# Fitting a minibinder to a dynein light chain

How could one small protein pair with an exposed strand edge, cover a nonpolar patch, and accommodate the lysines and arginine around them? That was the chemical problem posed by this site on the dynein light chain of Vitrella brassicaformis. Structures and outcomes alike were computed rather than measured, with each effect judged from a predicted interface.

The target sequence: MSDIDEEETEKKVLLPPMSIRYCDLPAELLHQAQVYAHEAMEAHKLEKDIATAIKKRCDEDLAFNTGGKGAWQCIVGKSFGMSITYDAKWIAFFDVIPAEKTVLLFRSQR

The starting binder, 79 residues long: GLSILIEFAPGSAATLDFPELDEDEDIEEFIKDIIEMIAELFGFTNVVIDVDLDNEEVYVEYIDEDGNTEIATVEIDLN

In silico complex, binder last:
Amino acid sequence: MSDIDEEETEKKVLLPPMSIRYCDLPAELLHQAQVYAHEAMEAHKLEKDIATAIKKRCDEDLAFNTGGKGAWQCIVGKSFGMSITYDAKWIAFFDVIPAEKTVLLFRSQR
Amino acid sequence: GLSILIEFAPGSAATLDFPELDEDEDIEEFIKDIIEMIAELFGFTNVVIDVDLDNEEVYVEYIDEDGNTEIATVEIDLN
């Protein structure tokens, strides 16, 4: 496959292939969460460091923290399903395919 | 607040932060509820959780998707 991005209006970060399993975030926040996940996985090898890096950037991003109280929670693993949402508002649940890792990112109200 | 970092063997982790917990919150039960939620996401069963708030220690034993008994590494911070 030699297709190159035909839309050259925004090329800040080229994302690896990802699969979105579930998302109830605005599209621009989902994209930013994917950027954070990709960069965390490029910078760190251990899942705990990856999850911490993603969470930190989401907590620091004003767009992610509109609407008052709450903090971001991040779960990273090889592969897992989502069957329960506990006290969550916004959820992004996706795979980063070349890394073979799944990310669950959500904002809780407490 | 409460911070929780959980590392399951092998290669699954969660980081959670709850800066605004009420002072009347049953923190031990809250930690157990969170860990049980995360274990369910990974398909782990037979979860046994023992919380020692005075020492900020949490013991978590579970059966993974392959049927193996494992112990998670859990770090909590009550600040």

In the starting model, the binder's second strand paired with the target, with backbone hydrogen bonds from Ala13 and Thr15 to target Val76 and Cys74. Its first helix laid Met37, Leu41 and Phe42 on a largely nonpolar surface, while binder Phe18, Glu25 and Phe30 gathered around target Arg110. Each variant was made from the running best, which began as this design.

## 1. Phe42 to Glu

Changing Phe42 to Glu, in the binder's first helix, had a neutral predicted effect, and the running best stayed. The ring had rested against target Ile75, Gly77 and Phe80. In a different pose, the glutamate instead touched and hydrogen-bonded to target Tyr86, so the tie did not show that the original patch accepted a charge.

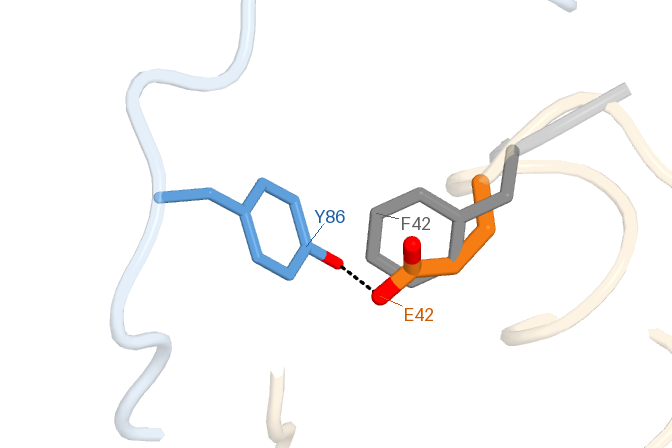
Phe42 to Glu near target Tyr86, with the old binder laid onto the new pose, the old side chain gray, the new one orange and the target residue blue. Only one of the repeated predictions is pictured each time, with dashes for its possible hydrogen bonds; the discussion ignores those that don't recur across predictions.

## 2. Glu7 to Asn

Glu7 to Asn, in the binder's first strand, was predicted to destabilize the complex and was dropped. The glutamate had only grazed target Lys48, and the asparagine held no lasting contact. Opposite charges attract without close packing, which may explain the cost of removing the acid.

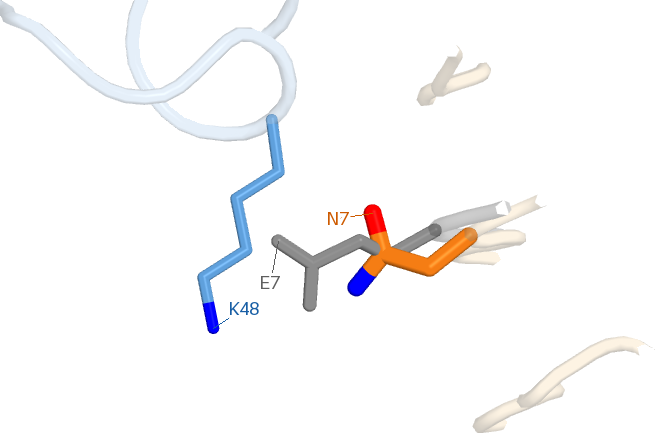
Glu7 to Asn, shown with target Lys48.

## 3. Pro19 to Glu

Pro19 to Glu, in the loop after the binder's second strand, brought a large predicted loss and was discarded. Proline had sat against target Ala71, whereas the variant could not be placed reliably. Proline restricts the backbone, so it may have held this loop in a suitable shape.

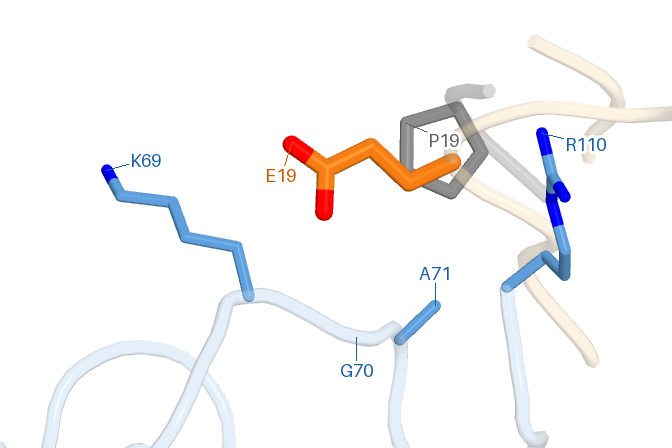
Pro19 to Glu, with target Lys69, Gly70, Ala71 and Arg110.

## 4. Pro10 to Asn and Glu20 to Tyr

Two binder loop changes, Pro10 to Asn and Glu20 to Tyr, gave a predicted gain, and both entered the running best. Position 10 just brushed target Lys78 before and after. Where Glu20 had touched target Lys69, Tyr20 also reached Gly70 and Arg110, joining backbones with the latter through a hydrogen bond.

Elsewhere, binder Ser12 gained a hydrogen bond to the backbone of target Lys78, binder Thr15 gained one to target Thr52, and binder Leu21 met target Arg110. The contacts changed more at position 20 than at position 10, but neither change was tested alone.

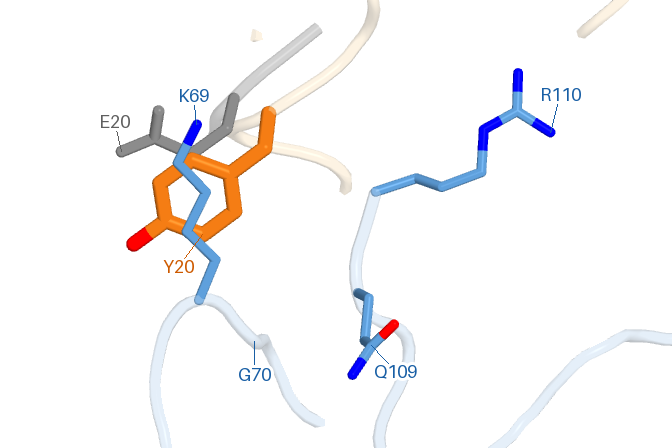
Glu20 to Tyr, with target Lys69, Gly70, Gln109 and Arg110.

## 5. Pro19 to Lys and Tyr20 to Phe

For Pro19 to Lys with Tyr20 to Phe, the predicted effect was strongly negative, and neither loop change was kept. Lys19 still touched target Ala71 and took over the backbone hydrogen bond with target Arg110, while Phe20 lost target Lys69 and Gly70. Binder Phe18 and Leu21 also left Arg110. The loop apparently rearranged, though either change could have been responsible.

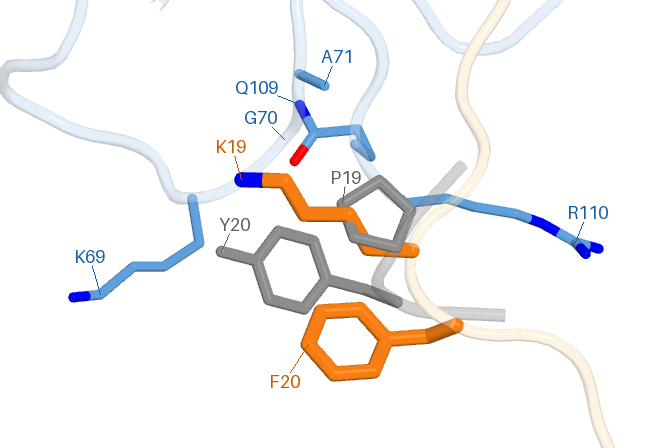
Pro19 to Lys and Tyr20 to Phe, with target Lys69, Gly70, Ala71 and Arg110.

## 6. Ala14 to Val and Leu16 to His

Ala14 to Val and Leu16 to His, in the binder's second strand, were together predicted to destabilize the complex severely and were set aside. The original residues had contacted target Ile75 and Gln73, respectively, but the variant had no dependable pose. Extra bulk at 14 or polarity at 16 might have disturbed the strand pairing.

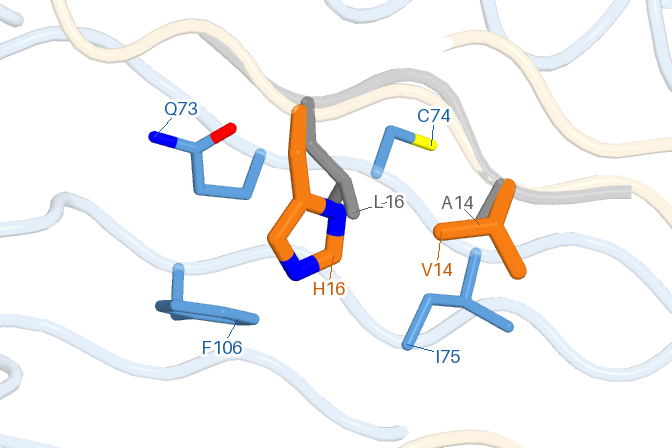
Ala14 to Val and Leu16 to His, with target Gln73, Cys74, Ile75 and Phe106.

## 7. Phe30 to Gln

A large predicted loss followed Phe30 to Gln in the binder's first helix, so phenylalanine stayed. It had lain against target Arg110, and without it the binder's placement became uncertain. An aromatic face suits arginine's flat, charged group, and a polar amide was probably a poor substitute.

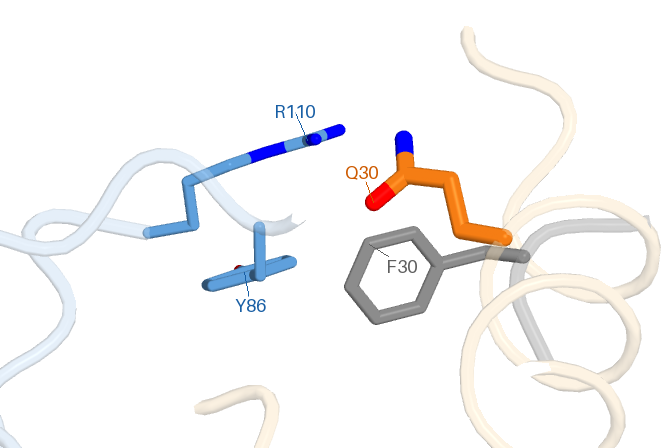
Phe30 to Gln, with the variant laid onto the earlier pose beside target Tyr86 and Arg110.

## 8. Ser12 to Thr

Ser12 to Thr, in the binder's second strand, had a strongly negative predicted effect and was rejected. Serine had hydrogen-bonded to the backbone of target Lys78. Threonine retained a hydroxyl, so its added methyl may have been the trouble, but the modelled pose was too uncertain to tell.

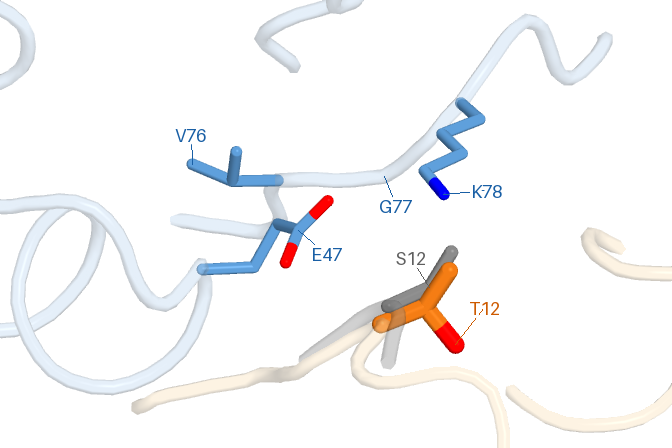
Ser12 to Thr, with target Glu47, Val76, Gly77 and Lys78.

## 9. Glu25 to Lys

Glu25 to Lys, in a binder loop, was predicted to destabilize the complex greatly and was not carried forward. The salt bridge to target Arg110 vanished, and lysine found no steady partner. The pose shifted, separating binder Phe18 from Arg110 and binder Tyr20 from target Lys69. Reversing the charge plausibly turned attraction into repulsion.

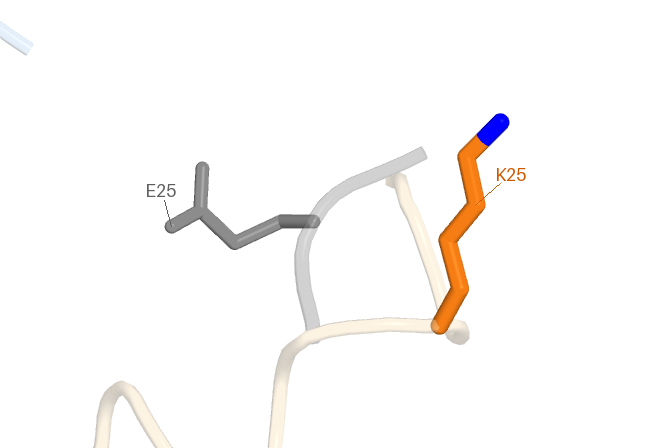
Glu25 to Lys, with the old binder laid onto the new pose and no target residue near enough to draw.

## 10. Thr15 to Leu

Thr15 to Leu, in the binder's second strand, was predicted to stabilize the complex and joined the running best. Leucine kept the contacts with target Ala51, Thr52 and Lys55 and the backbone pairing with Cys74. The hydrogen bond to Thr52 went, as did binder Phe18's packing against target Gln73. A longer nonpolar side chain probably covered this face of the target helix well enough to outweigh both.

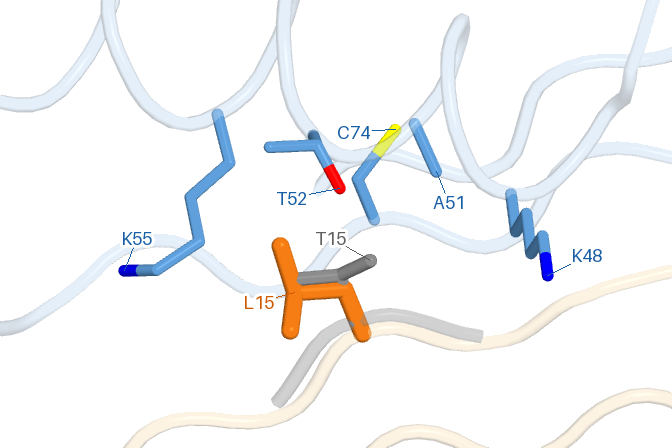
Thr15 to Leu, with target Lys48, Ala51, Thr52, Lys55 and Cys74.

## 11. Phe18 to Leu

Phe18 to Leu, at the end of the binder's second strand, produced a large predicted loss and was dropped. The ring had only skimmed target Gln73, Tyr86, Ser108 and Arg110. Leucine settled against Tyr86, but binder Ile38 lost target Ile75. The ring's shape may have mattered more than its light contacts suggested.

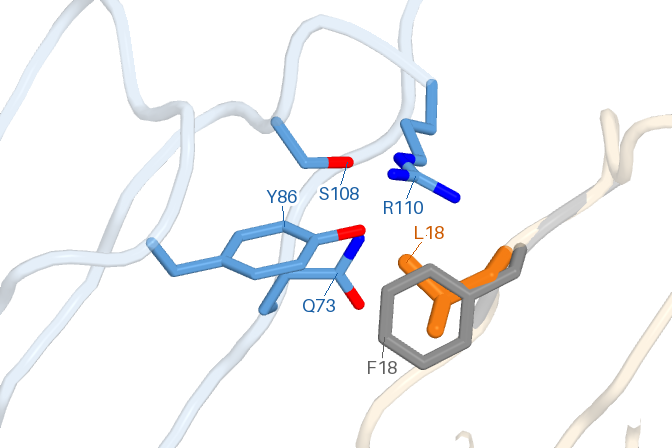
Phe18 to Leu, with target Gln73, Tyr86, Ser108 and Arg110.

## 12. Leu15 to Arg

Leu15 to Arg, in the same strand, left predicted stability about level, so leucine remained. Arginine preserved the contacts with target Ala51, Thr52, Lys55 and Cys74, and binder Phe18 regained target Gln73. The arginine's hydrocarbon stem presumably stood in for leucine, despite the positive charge of Lys55 nearby.

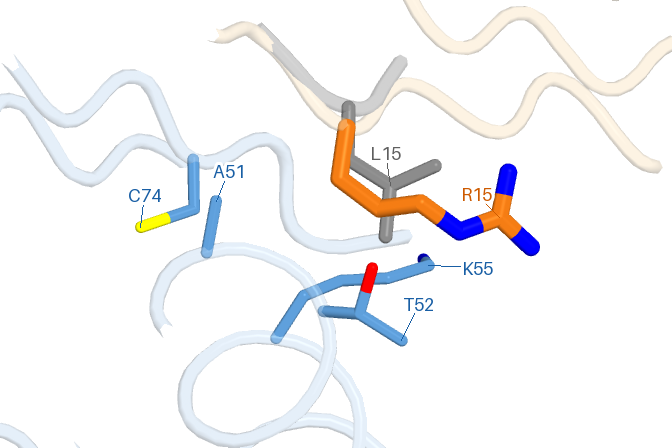
Leu15 to Arg, with target Ala51, Thr52, Lys55 and Cys74.

## 13. Glu65 to Arg

Glu65 to Arg, in a binder loop, gave neither a predicted gain nor a loss and was not kept. A faint contact with target Ser79 became a hydrogen bond to its backbone, and binder Glu40 met target Ile84. A bond at the rim may have offered little beyond what water already supplied.

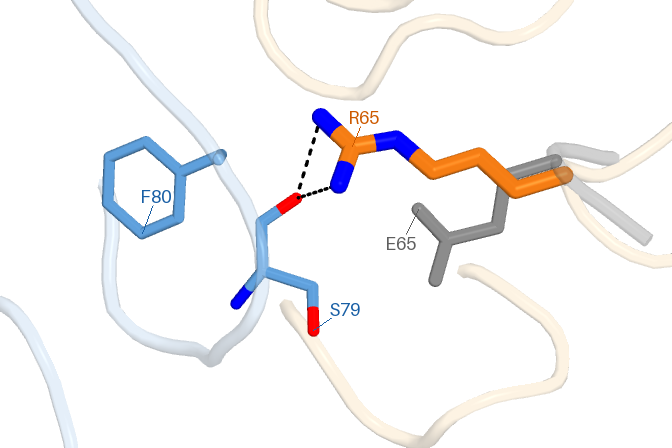
Glu65 to Arg, with target Ser79 and Phe80.

## 14. Phe18 to Val

With Phe18 to Val in the binder's second strand, the predicted effect was strongly negative, and the running best stood. Valine only brushed target Tyr86 and Arg110, while binder Tyr20 lost its packing against target Gly70 and Arg110. Both smaller replacements had thus cost contacts elsewhere, suggesting that the ring supported its neighbours.

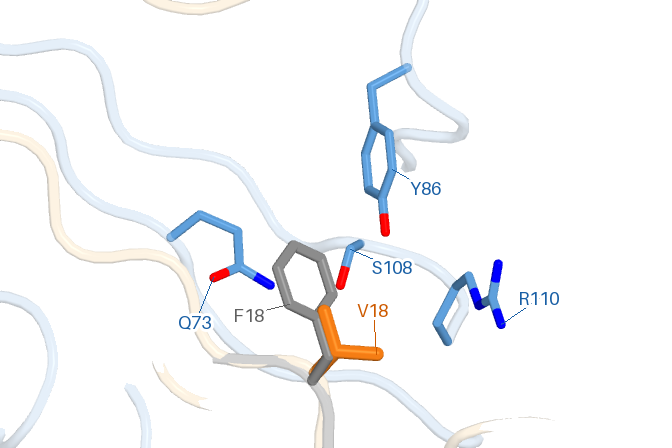
Phe18 to Val, with target Gln73, Tyr86, Ser108 and Arg110.

## 15. Glu25 to Ala and Phe42 to Ser

Glu25 to Ala in the binder's loop and Phe42 to Ser in its first helix gave a large predicted loss, and both were discarded. Alanine gave up the salt bridge to target Arg110. In a different pose, Ser42 hydrogen-bonded to target Tyr86, whereas the ring had covered target Ile75 and Phe80. Earlier single changes made the missing acid a suspect, but this pair did not isolate it.

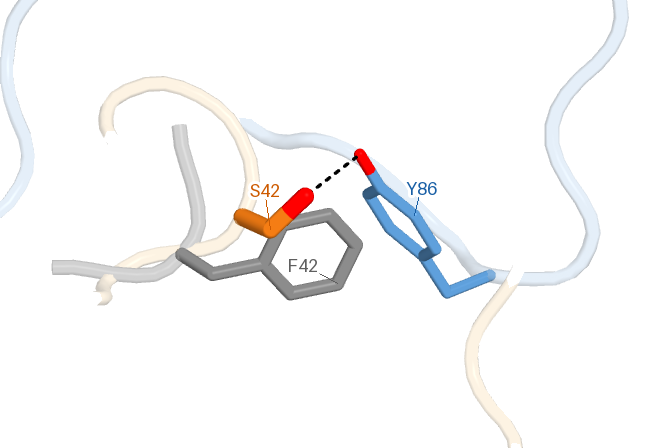
Phe42 to Ser near target Tyr86, with the old binder laid onto the new pose.

## 16. Leu41 to Met

Leu41 to Met, in the binder's first helix, had a positive predicted effect and entered the running best. The backbone hydrogen bond with target Gly81 persisted, while packing moved from target Met82 to Ile75, Gly81, Ser83 and Leu104. Binder Asp17 and Met37 also picked up target Ala71 and Thr85, respectively. Flexible, unbranched methionine probably followed this surface more closely.

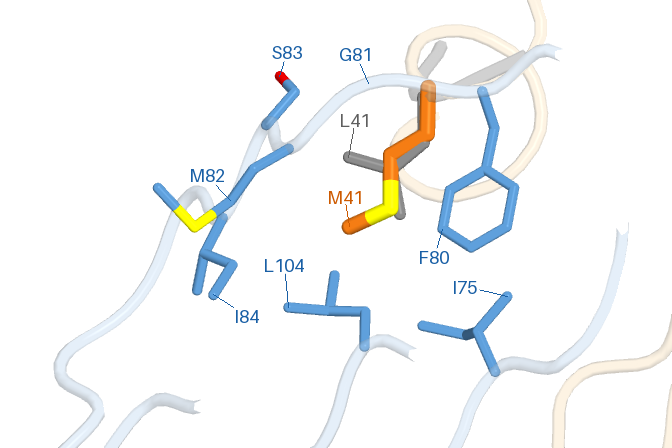
Leu41 to Met, with target Ile75, Gly81, Met82, Ser83 and Leu104.

## 17. Leu21 to Gln

Leu21 to Gln, in a binder loop, was predicted to leave stability essentially unchanged, and leucine was retained. Its packing and backbone hydrogen bond with target Arg110 dwindled to a light touch with glutamine. Binder Tyr20 also lost its backbone bond to Arg110 and its contacts with target Lys69 and Gly70. The contacts did not explain why this cost so little.

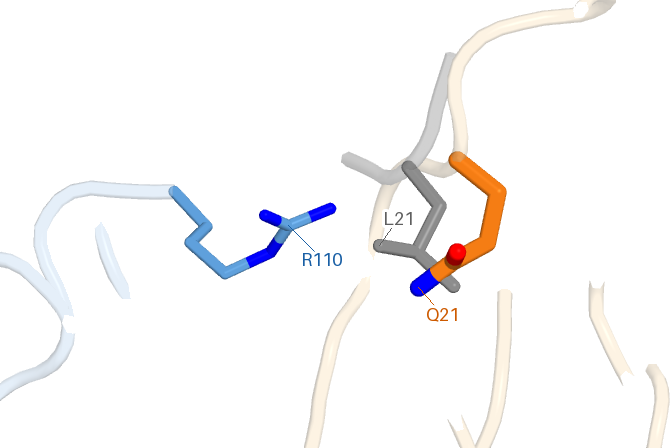
Leu21 to Gln, shown with target Arg110.

## What the predictions favored

The best design overall came from variant 16: GLSILIEFANGSAALLDFPYLDEDEDIEEFIKDIIEMIAEMFGFTNVVIDVDLDNEEVYVEYIDEDGNTEIATVEIDLN

It carried Pro10 to Asn, Thr15 to Leu, Glu20 to Tyr and Leu41 to Met, for a large predicted gain over the start and a confidently modelled interface.

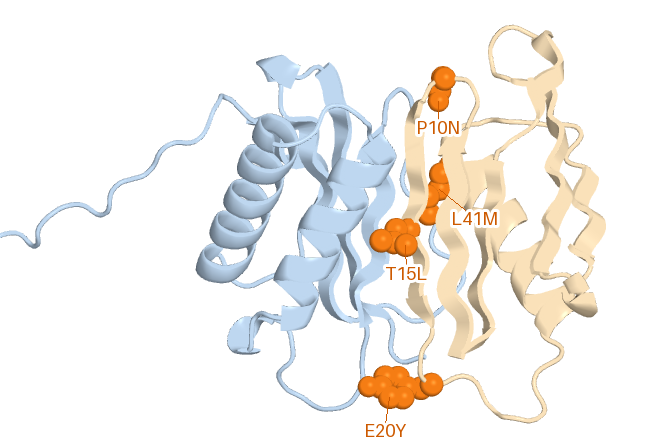
The final complex, with the target pale blue, the binder pale orange and side chains that differ from the start as orange spheres.

The predictions favored a binder strand paired with target Cys74 and Val76, with serine at 12 and a long side chain, leucine or arginine, at 15 against the target helix. Around target Arg110, they favored aromatic rings at binder positions 18 and 30 and an acid at 25, along with proline at 19 and tyrosine at 20, the latter supported only by paired changes. They also preferred a flexible nonpolar methionine at 41, reaching target Ile75 and Leu104, and an acid at 7, which ended in a salt bridge with target Lys48.

Binder positions 21 and 65 each tolerated the change tried, while 42 accepted glutamate with a different pose. The predictions argued against branching at 12, shrinking 18, replacing Pro19, making 30 polar, removing the acids at 7 and 25, or combining valine at 14 with histidine at 16.